# Shaping a minibinder against a poplar Bet v I-family protein

The target is a Bet v I/Major latex protein domain-containing protein from Populus, possibly represented here by a single domain. Its site poses a problem of mixed chemistry: leucine, isoleucine and aromatic side chains lie among charged and polar groups. A binder must cover the nonpolar surface while replacing the hydrogen bonds that nearby polar atoms would otherwise make with water.

All structures and binding outcomes below are computational estimates, and none has been measured.

Target sequence: MTYSKSIETKLNGATPDQFYKIFREQASLLRGICGDIVNDIQLADGTKTWKAAPGNRKWIHYSIAPSGNVMKVKDEVETVDDPTKTISFKVLTGAIRDNIIGFKLEVSDDNIARWTVAYTNVAPDDYLNLLESISKTVDNYYAQLN

Starting binder, 71 residues: SAAAARKRELQRIAKRVMEDPAIFEREYGGELAQRQQQQQQTQQQREENAREREAAYQQFLFDLIMMIKAQ

Co-folded model of the target and the binder:
């Protein structure tokens, strides 16, 4: 049985295009922009580019508040739909794979970033809160640039 | 202050370059591009050169972000 749950962040600093571009082709920058949350991020399994395309794989090392424990997740891009600013990922390996099987970013023209997490057992509130924190940090980064 | 002015300048550069990778190629990537132009190139070399340029672009932006945060 597969369930989903979402969290939304209102974008006050980044435009939808700016926010989407981070995940669409500049995810390498997350360890700089969100260094307290994203401890490391690496291309995996022969993936050679940060431009998202189906089949491209990466490792992300997260720090989970409040414990500070590191969670390592490998994902693969499943779909990219630029007109709707949507990217979906499946979870391949990592501590969360027993429950969390995928996640999707949707960035609306109404300045909303939505993360949706697909799971099999337990509502993934800690992971959703982590994704929300990443969204708010990226948004704040662009608030300072703009 | 001088530090605040420096930070704003770095932020302006970051915004421009994040929005348009061609600005990186034109204004900051010259030595790499010049070296690659001097090479005789196969299809595999062209693909590797493109990946090297992307990596330099991502590294440039990362370094710039870290400089901004140090201000």
């Amino acid at each position: 049985m597969t369930y989903s749950k979402s969290i939304e962040t209102k974008l006050n600093g980044a435009t939808p295009d700016q926010f989407y571009k981070i995940f669409r082709e500049q995810a390498s920058l997350l360890r700089g922009i969100c260094g307290d949350i994203v401890n490391d991020i690496q291309l995996a399994d022969g993936t050679k580019t940060w431009k998202a395309a189906p089949g491209n794989r990466k490792w992300i090392h997260y720090s989970i508040a409040p414990s500070g424990n590191v969670m390592k997740v490998k994902d693969e891009v499943e779909t990219v739909d630029d007109p709707t600013k949507t990217i979906s990922f499946k979870v391949l390996t990592g501590a969360i794979r027993d429950n969390i099987i995928g996640f999707k970013l949707e960035v609306s023209d109404d300045n909303i970033a939505r993360w949706t997490v697909a799971y099999t057992n337990v509502a993934p509130d800690d992971y959703l809160n982590l994704l929300e924190s990443i969204s708010k940090t990226v948004d704040n980064y662009y608030a300072q640039l703009n | 202050s001088a530090a605040a002015a420096r930070k704003r300048e770095l932020q302006r550069i970051a915004k421009r370059v994040m929005e348009d990778p061609a600005i990186f190629e034109r204004e900051y990537g010259g030595e790499l591009a010049q070296r690659q132009q001097q090479q005789q190139q196969t299809q595999q070399q062209r693909e590797e050169n493109a990946r090297e340029r992307e990596a330099a672009y991502q590294q440039f932006l990362f370094d710039l972000i870290m400089m901004i945060k140090a201000q």

The binder meets the target through its first and third helices. Each trial applies one or more swaps to the running best, initially this starting design, and is compared with it.

## Trial 1: Q58F

With Q58F, predicted affinity increases greatly. In the binder's third helix, Gln58 hydrogen-bonds to the target's Ser28 and Glu25 backbone and touches its Trp50. Phe58 gives up those bonds but lies against target Gln26, Ser28, Leu29 and Trp50. The binder's Met18 also gains contact with target Leu29, and its Glu54 with target Trp50. Burying a broad nonpolar ring probably more than repays the lost bonds. This variant becomes the running best.

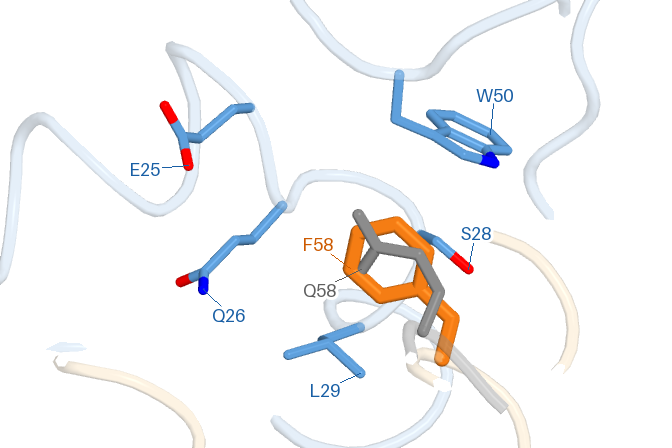
Q58F beside target Glu25, Gln26, Ser28, Leu29 and Trp50, with the old side chain gray, the new one orange and target residues blue. Throughout, dashed lines are the polar contacts of just the one model drawn; the discussion ignores those that don't recur across predictions.

## Trial 2: Q11M and A55R

The pair Q11M and A55R outperforms the running best in silico. In the first helix, Gln11 touches target Leu145, whereas Met11 reaches both Leu145 and Gln144. Binder position 55 makes no lasting contact before or after. Methionine plausibly suits the leucine surface, although neither swap is tested alone. Both are carried forward.

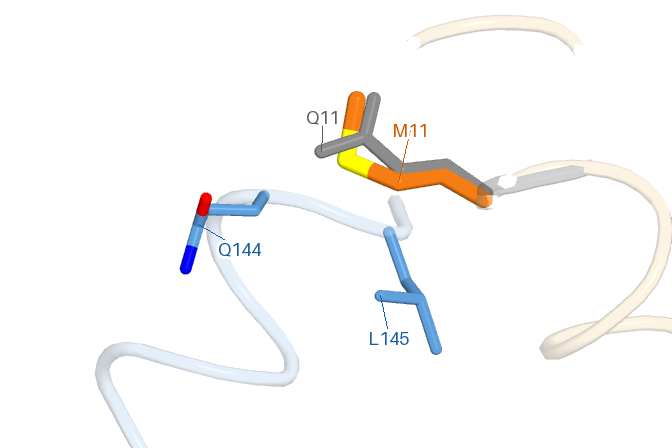
Q11M near target Gln144 and Leu145.

## Trial 3: E54S, F58L and I65M

Combining E54S, F58L and I65M makes the modelled interface deteriorate sharply. The binder's Glu54 hydrogen-bonds to target Thr49 and the Trp50 backbone, but the shorter Ser54 holds neither. Leu58 loses target Ser28, while Met65 keeps isoleucine's partners. Binder Met18 and Glu19 also lose contacts. The damage cannot be assigned to one swap, and all three are dropped.

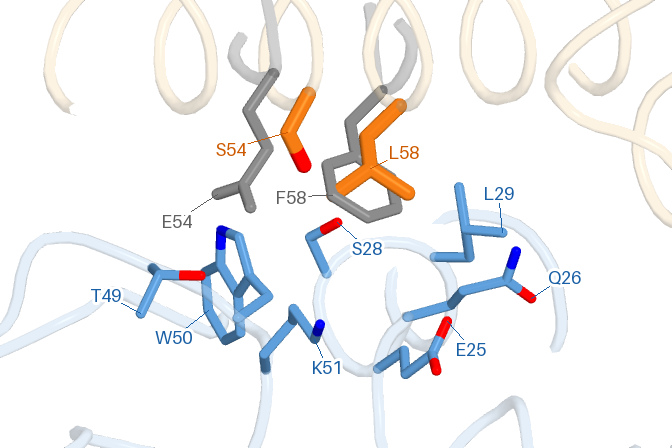
F58L and E54S with target Gln26, Ser28, Leu29, Thr49 and Trp50.

## Trial 4: Q71L

Q71L is computed to be unfavorable. The binder's last residue makes no stable contact with the target as either glutamine or leucine, so the contacts offer no explanation. Gln71 stays.

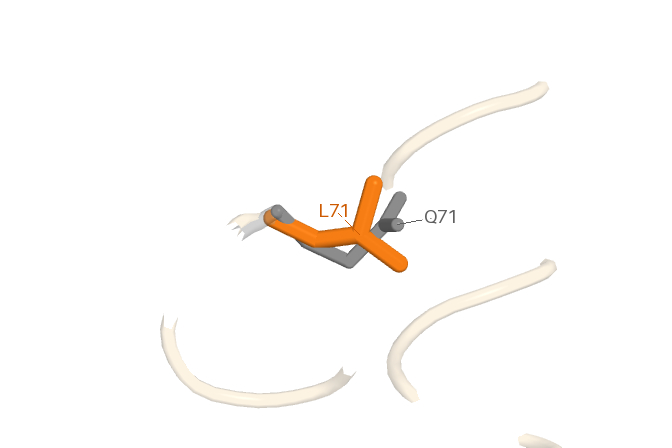
Q71L, with no target residue near enough to be drawn.

## Trial 5: L61R

L61R is far inferior by the score. Arg61, like Leu61, rests on target Leu29, but it brings a charge to a nonpolar contact, which is probably costly. The binder's first helix also changes partners: Met18 gains target Tyr142 and Leu145 but loses its backbone bond to target Lys21, and Lys15 releases target Leu145 and Asn146. Leu61 is retained.

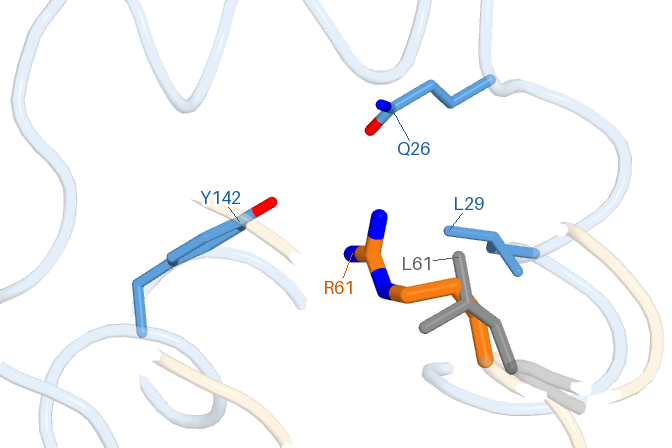
L61R near target Gln26, Leu29 and Tyr142.

## Trial 6: K7R, E19D and F58L

Together, K7R, E19D and F58L decrease predicted affinity. Arg7 hydrogen-bonds to target Gln144, which Lys7 only grazes, and Asp19 preserves glutamate's bonds to target Gln18 and Lys21. Leu58 again loses target Ser28, and binder Met18 leaves target Leu29. The poorer packing may outweigh the added bond. None of the swaps is kept.

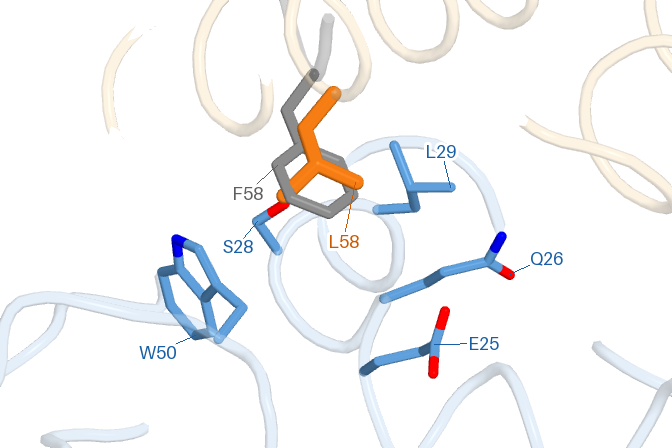
F58L beside target Gln26, Ser28, Leu29 and Trp50.

## Trial 7: K15S and K69F

The variant with K15S and K69F underperforms severely in silico. In the running best, Lys15 lies on target Leu145 and hydrogen-bonds to Asn146, while Lys69 bonds to the target's Gly32 backbone. Serine lacks lysine's reach, and phenylalanine has no side-chain donor. Either could matter, but the variant cannot be placed reliably on the target, and it is discarded.

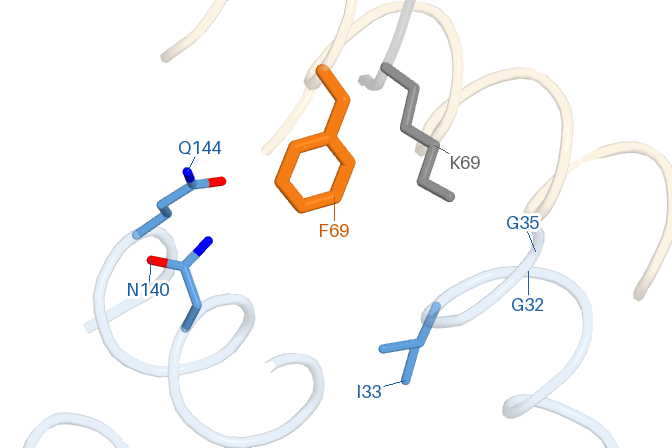
K69F near target Gly32, Ile33 and Gly35.

## Trial 8: K15R, E19K and P21E

The swaps K15R, E19K and P21E are computed to be highly unfavorable as a set. Arg15 keeps target Leu145 but loses the bond to Asn146. Lys19 loses both of glutamate's bonds, to target Gln18 and Lys21, and Glu21 gives up proline's faint contact with that lysine. Reversing the charge at binder position 19 may repel target Lys21, although this swap is not isolated. The running best stands.

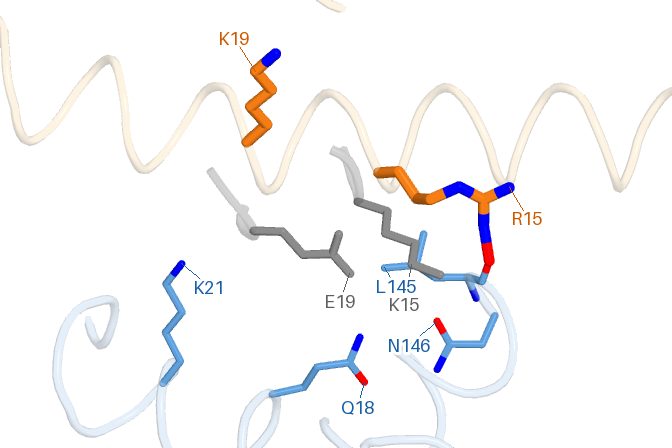
K15R and E19K with target Gln18, Lys21, Leu145 and Asn146.

## Trial 9: E54L

With E54L alone, predicted affinity decreases steeply. Glu54 both packs against and hydrogen-bonds to the target loop at Thr49 and Trp50, whereas Leu54 merely brushes target Lys48 and Thr49. This loop appears to need a polar partner, and leucine's side chain cannot accept hydrogen bonds. Glu54 remains.

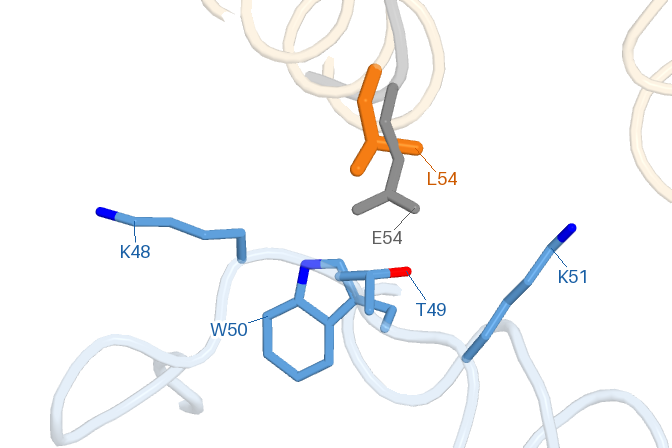
E54L facing target Lys48, Thr49, Trp50 and Lys51.

## Trial 10: F58L

On its own, F58L causes a large deterioration of the modelled interface. Leu58 still meets target Gln26, Leu29 and Trp50, but not Ser28, and binder Met18 loses target Leu29. Hydrophobicity alone therefore seems insufficient without the ring's breadth. The result suggests that F58L contributes to the losses in trials 3 and 6, and that its companions in trial 6 soften the cost. Phe58 is kept.

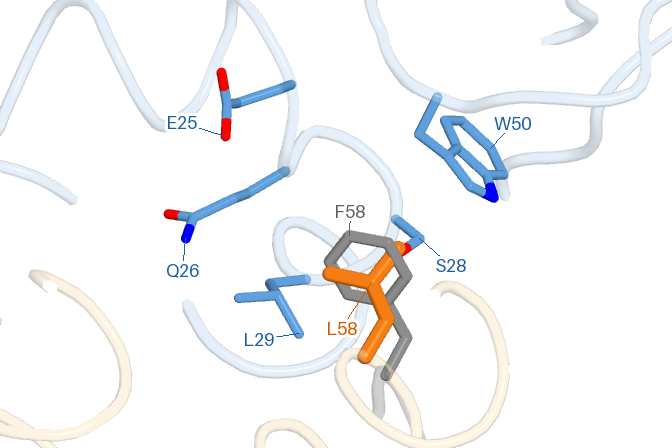
F58L among target Gln26, Ser28, Leu29 and Trp50.

## Trial 11: M11F, A14W and E54N

Introducing M11F, A14W and E54N gives a design that is much inferior by the score. No dependable binding arrangement emerges, so its contacts are unknown. Tryptophan may crowd target Tyr141, which Ala14 just reaches, and phenylalanine may fit target Leu145 less readily than flexible methionine. Asn54 may be too short for glutamate's bonds to the target loop. All three are set aside.

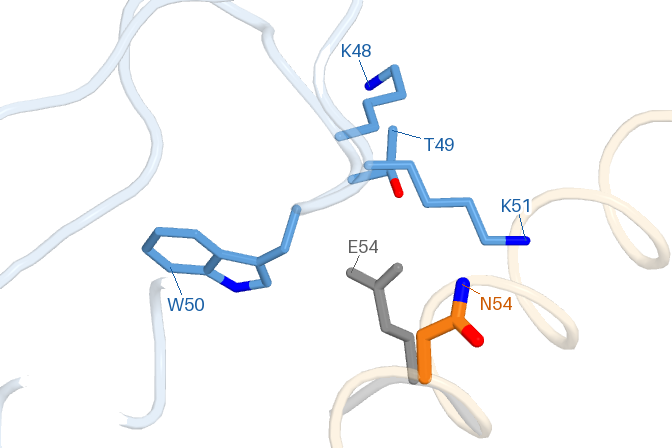
E54N, with the variant laid onto the earlier design's pose, near target Lys48, Thr49, Trp50 and Lys51.

## Trial 12: F58H

F58H underperforms in silico, though less severely than F58L. His58 hydrogen-bonds to target Ser28 and keeps Trp50, but loses Gln26 and Leu29. Binder Met18 again leaves target Leu29. A smaller, polar ring seems to replace only part of what phenylalanine provides, and Phe58 stays.

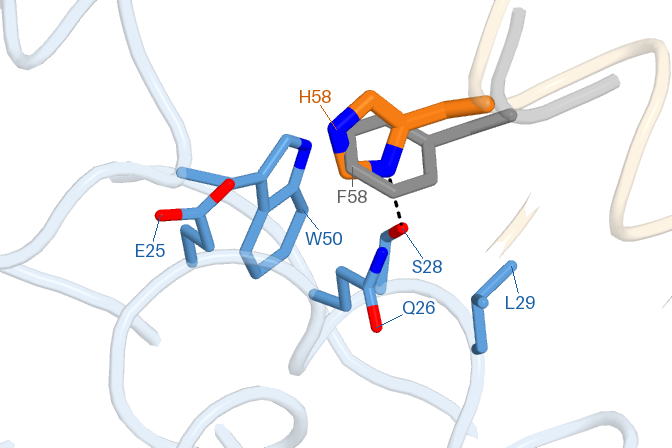
F58H beside target Gln26, Ser28, Leu29 and Trp50.

## Trial 13: K7F and I65R

Predicted affinity decreases drastically with K7F and I65R. Lys7 hardly contacts the target, but Ile65 nestles against target Leu29, Gly32, Ile33 and Tyr141. A charge in that largely nonpolar patch is the likelier cause, although the swaps are not separated and the variant's position on the target is uncertain. Neither is adopted.

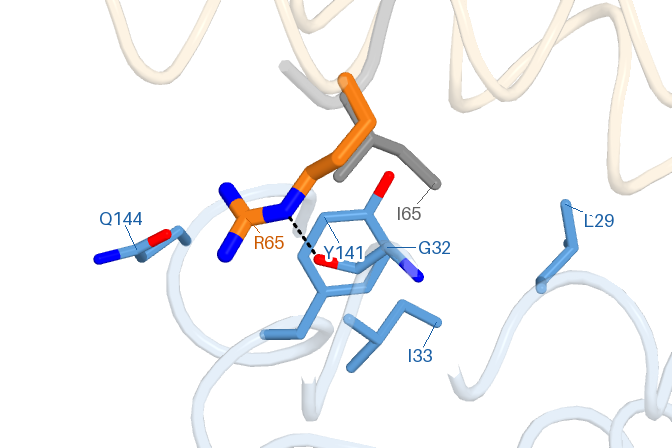
I65R near target Leu29, Gly32, Ile33 and Tyr141.

## Trial 14: Q40G, Q43P and F62Y

With Q40G, Q43P and F62Y, the modelled interface improves. Tyr62 preserves phenylalanine's packing on target Arg31 and Gly32 and adds a hydrogen bond to Arg31. Gly40, in a binder loop, and Pro43, early in the third helix, make no sustained target contact, just as the glutamines made none. The new bond is a plausible cause, but effects on the binder's own shape cannot be excluded. All three swaps enter the running best.

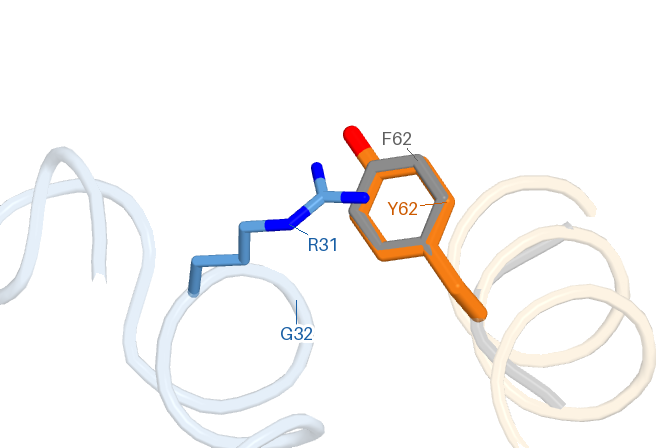
F62Y against target Arg31 and Gly32.

## Trial 15: M11I and Y62D

M11I with Y62D leaves predicted affinity essentially unchanged. Ile11 keeps methionine's contacts with target Gln144 and Leu145. Asp62 trades the ring's packing for a salt bridge to target Arg31, while binder Met18 loses target Leu29 and Phe58 loses target Ser28. Charge pairing may roughly offset the lost packing. The running best is retained.

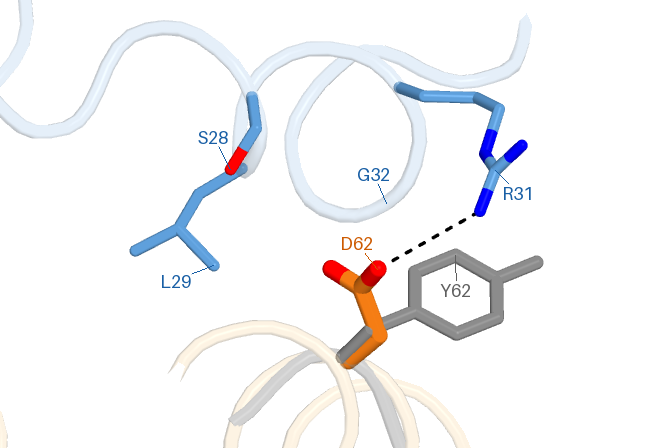
Y62D near target Ser28, Leu29, Arg31 and Gly32.

## Trial 16: K7Y, M11I and E47D

The combination of K7Y, M11I and E47D is computed to be about neutral. Tyr7 gains a hydrogen bond to target Gln144, Ile11 again matches methionine's contacts, and binder position 47 stays out of steady contact. A bond at the rim may add little because water competes for it. These swaps are not carried forward.

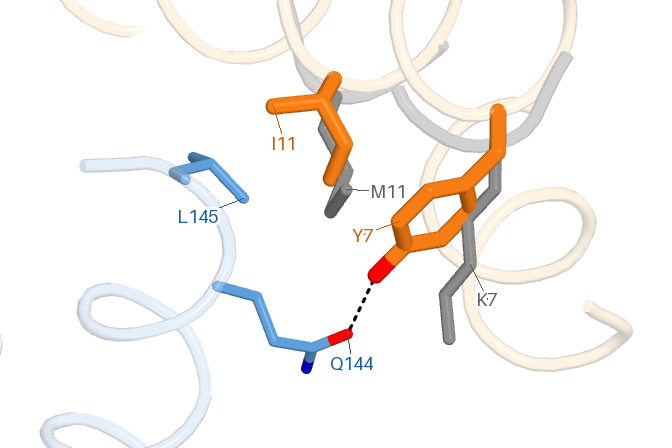
M11I and K7Y near target Gln144 and Leu145.

## Trial 17: E19A, L61F and I65L

The variant with E19A, L61F and I65L is markedly inferior by the score, and its placement on the target is unresolved. Alanine removes the side chain that bonds to target Gln18. The other two swaps remain hydrophobic but reshape the surface that meets target Leu29. Lost bonding, poor fit or both could be responsible, and the swaps are dropped.

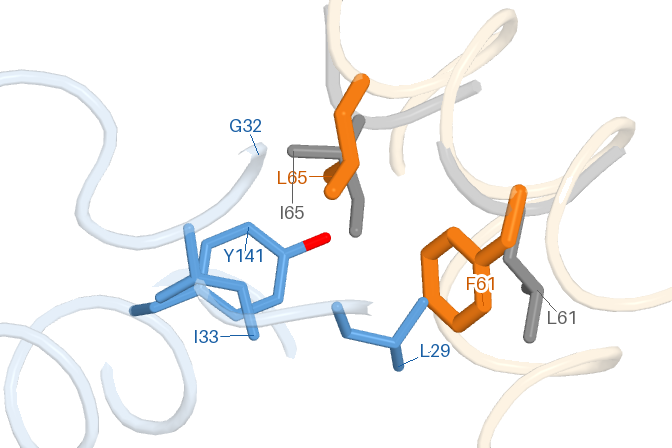
I65L and L61F near target Leu29, Gly32, Ile33 and Tyr141.

## The final design

The best design overall comes from trial 14 and carries Q11M, Q40G, Q43P, A55R, Q58F and F62Y. Its interface is modelled with confidence, and it greatly outperforms the starting binder in silico.

Final sequence: SAAAARKRELMRIAKRVMEDPAIFEREYGGELAQRQQQQGQTPQQREENARERERAYFQFLYDLIMMIKAQ

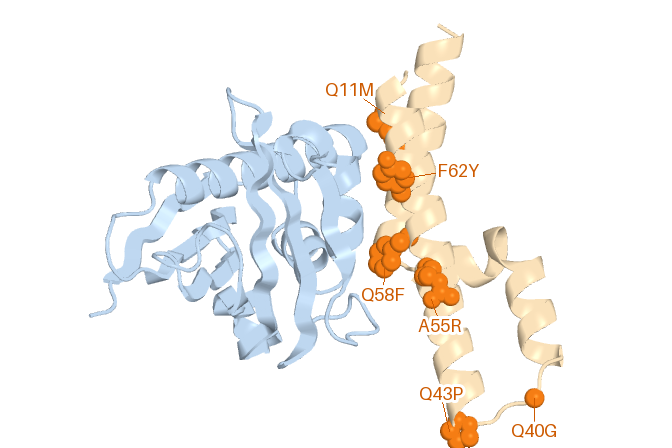
The whole final complex, with the target pale blue, the binder pale orange and side chains that differ from the start as orange spheres.

## What this target wants from a binder

The predictions favor a nonpolar center around target Leu29, formed by the binder's Met18, Phe58, Leu61 and Ile65. Position 58 does best with a broad, nonpolar aromatic ring, with phenylalanine ahead of glutamine, leucine and histidine.

Around this center, they favor well-placed polar groups. The clearest case is binder Glu54, which bonds to the target's Thr49 and Trp50 loop. Grouped swaps give weaker support for an acid at binder position 19, lysines at 15 and 69, and tyrosine or aspartate at 62 facing target Arg31. Methionine or isoleucine at binder position 11 appears to suit target Leu145.

The predictions argue against arginine at binder position 61 and probably 65, a smaller side chain at 58, and replacing Glu54 with leucine or, less certainly, a shorter polar residue. An added hydrogen bond is not enough in itself, and looks most promising when the existing packing is preserved.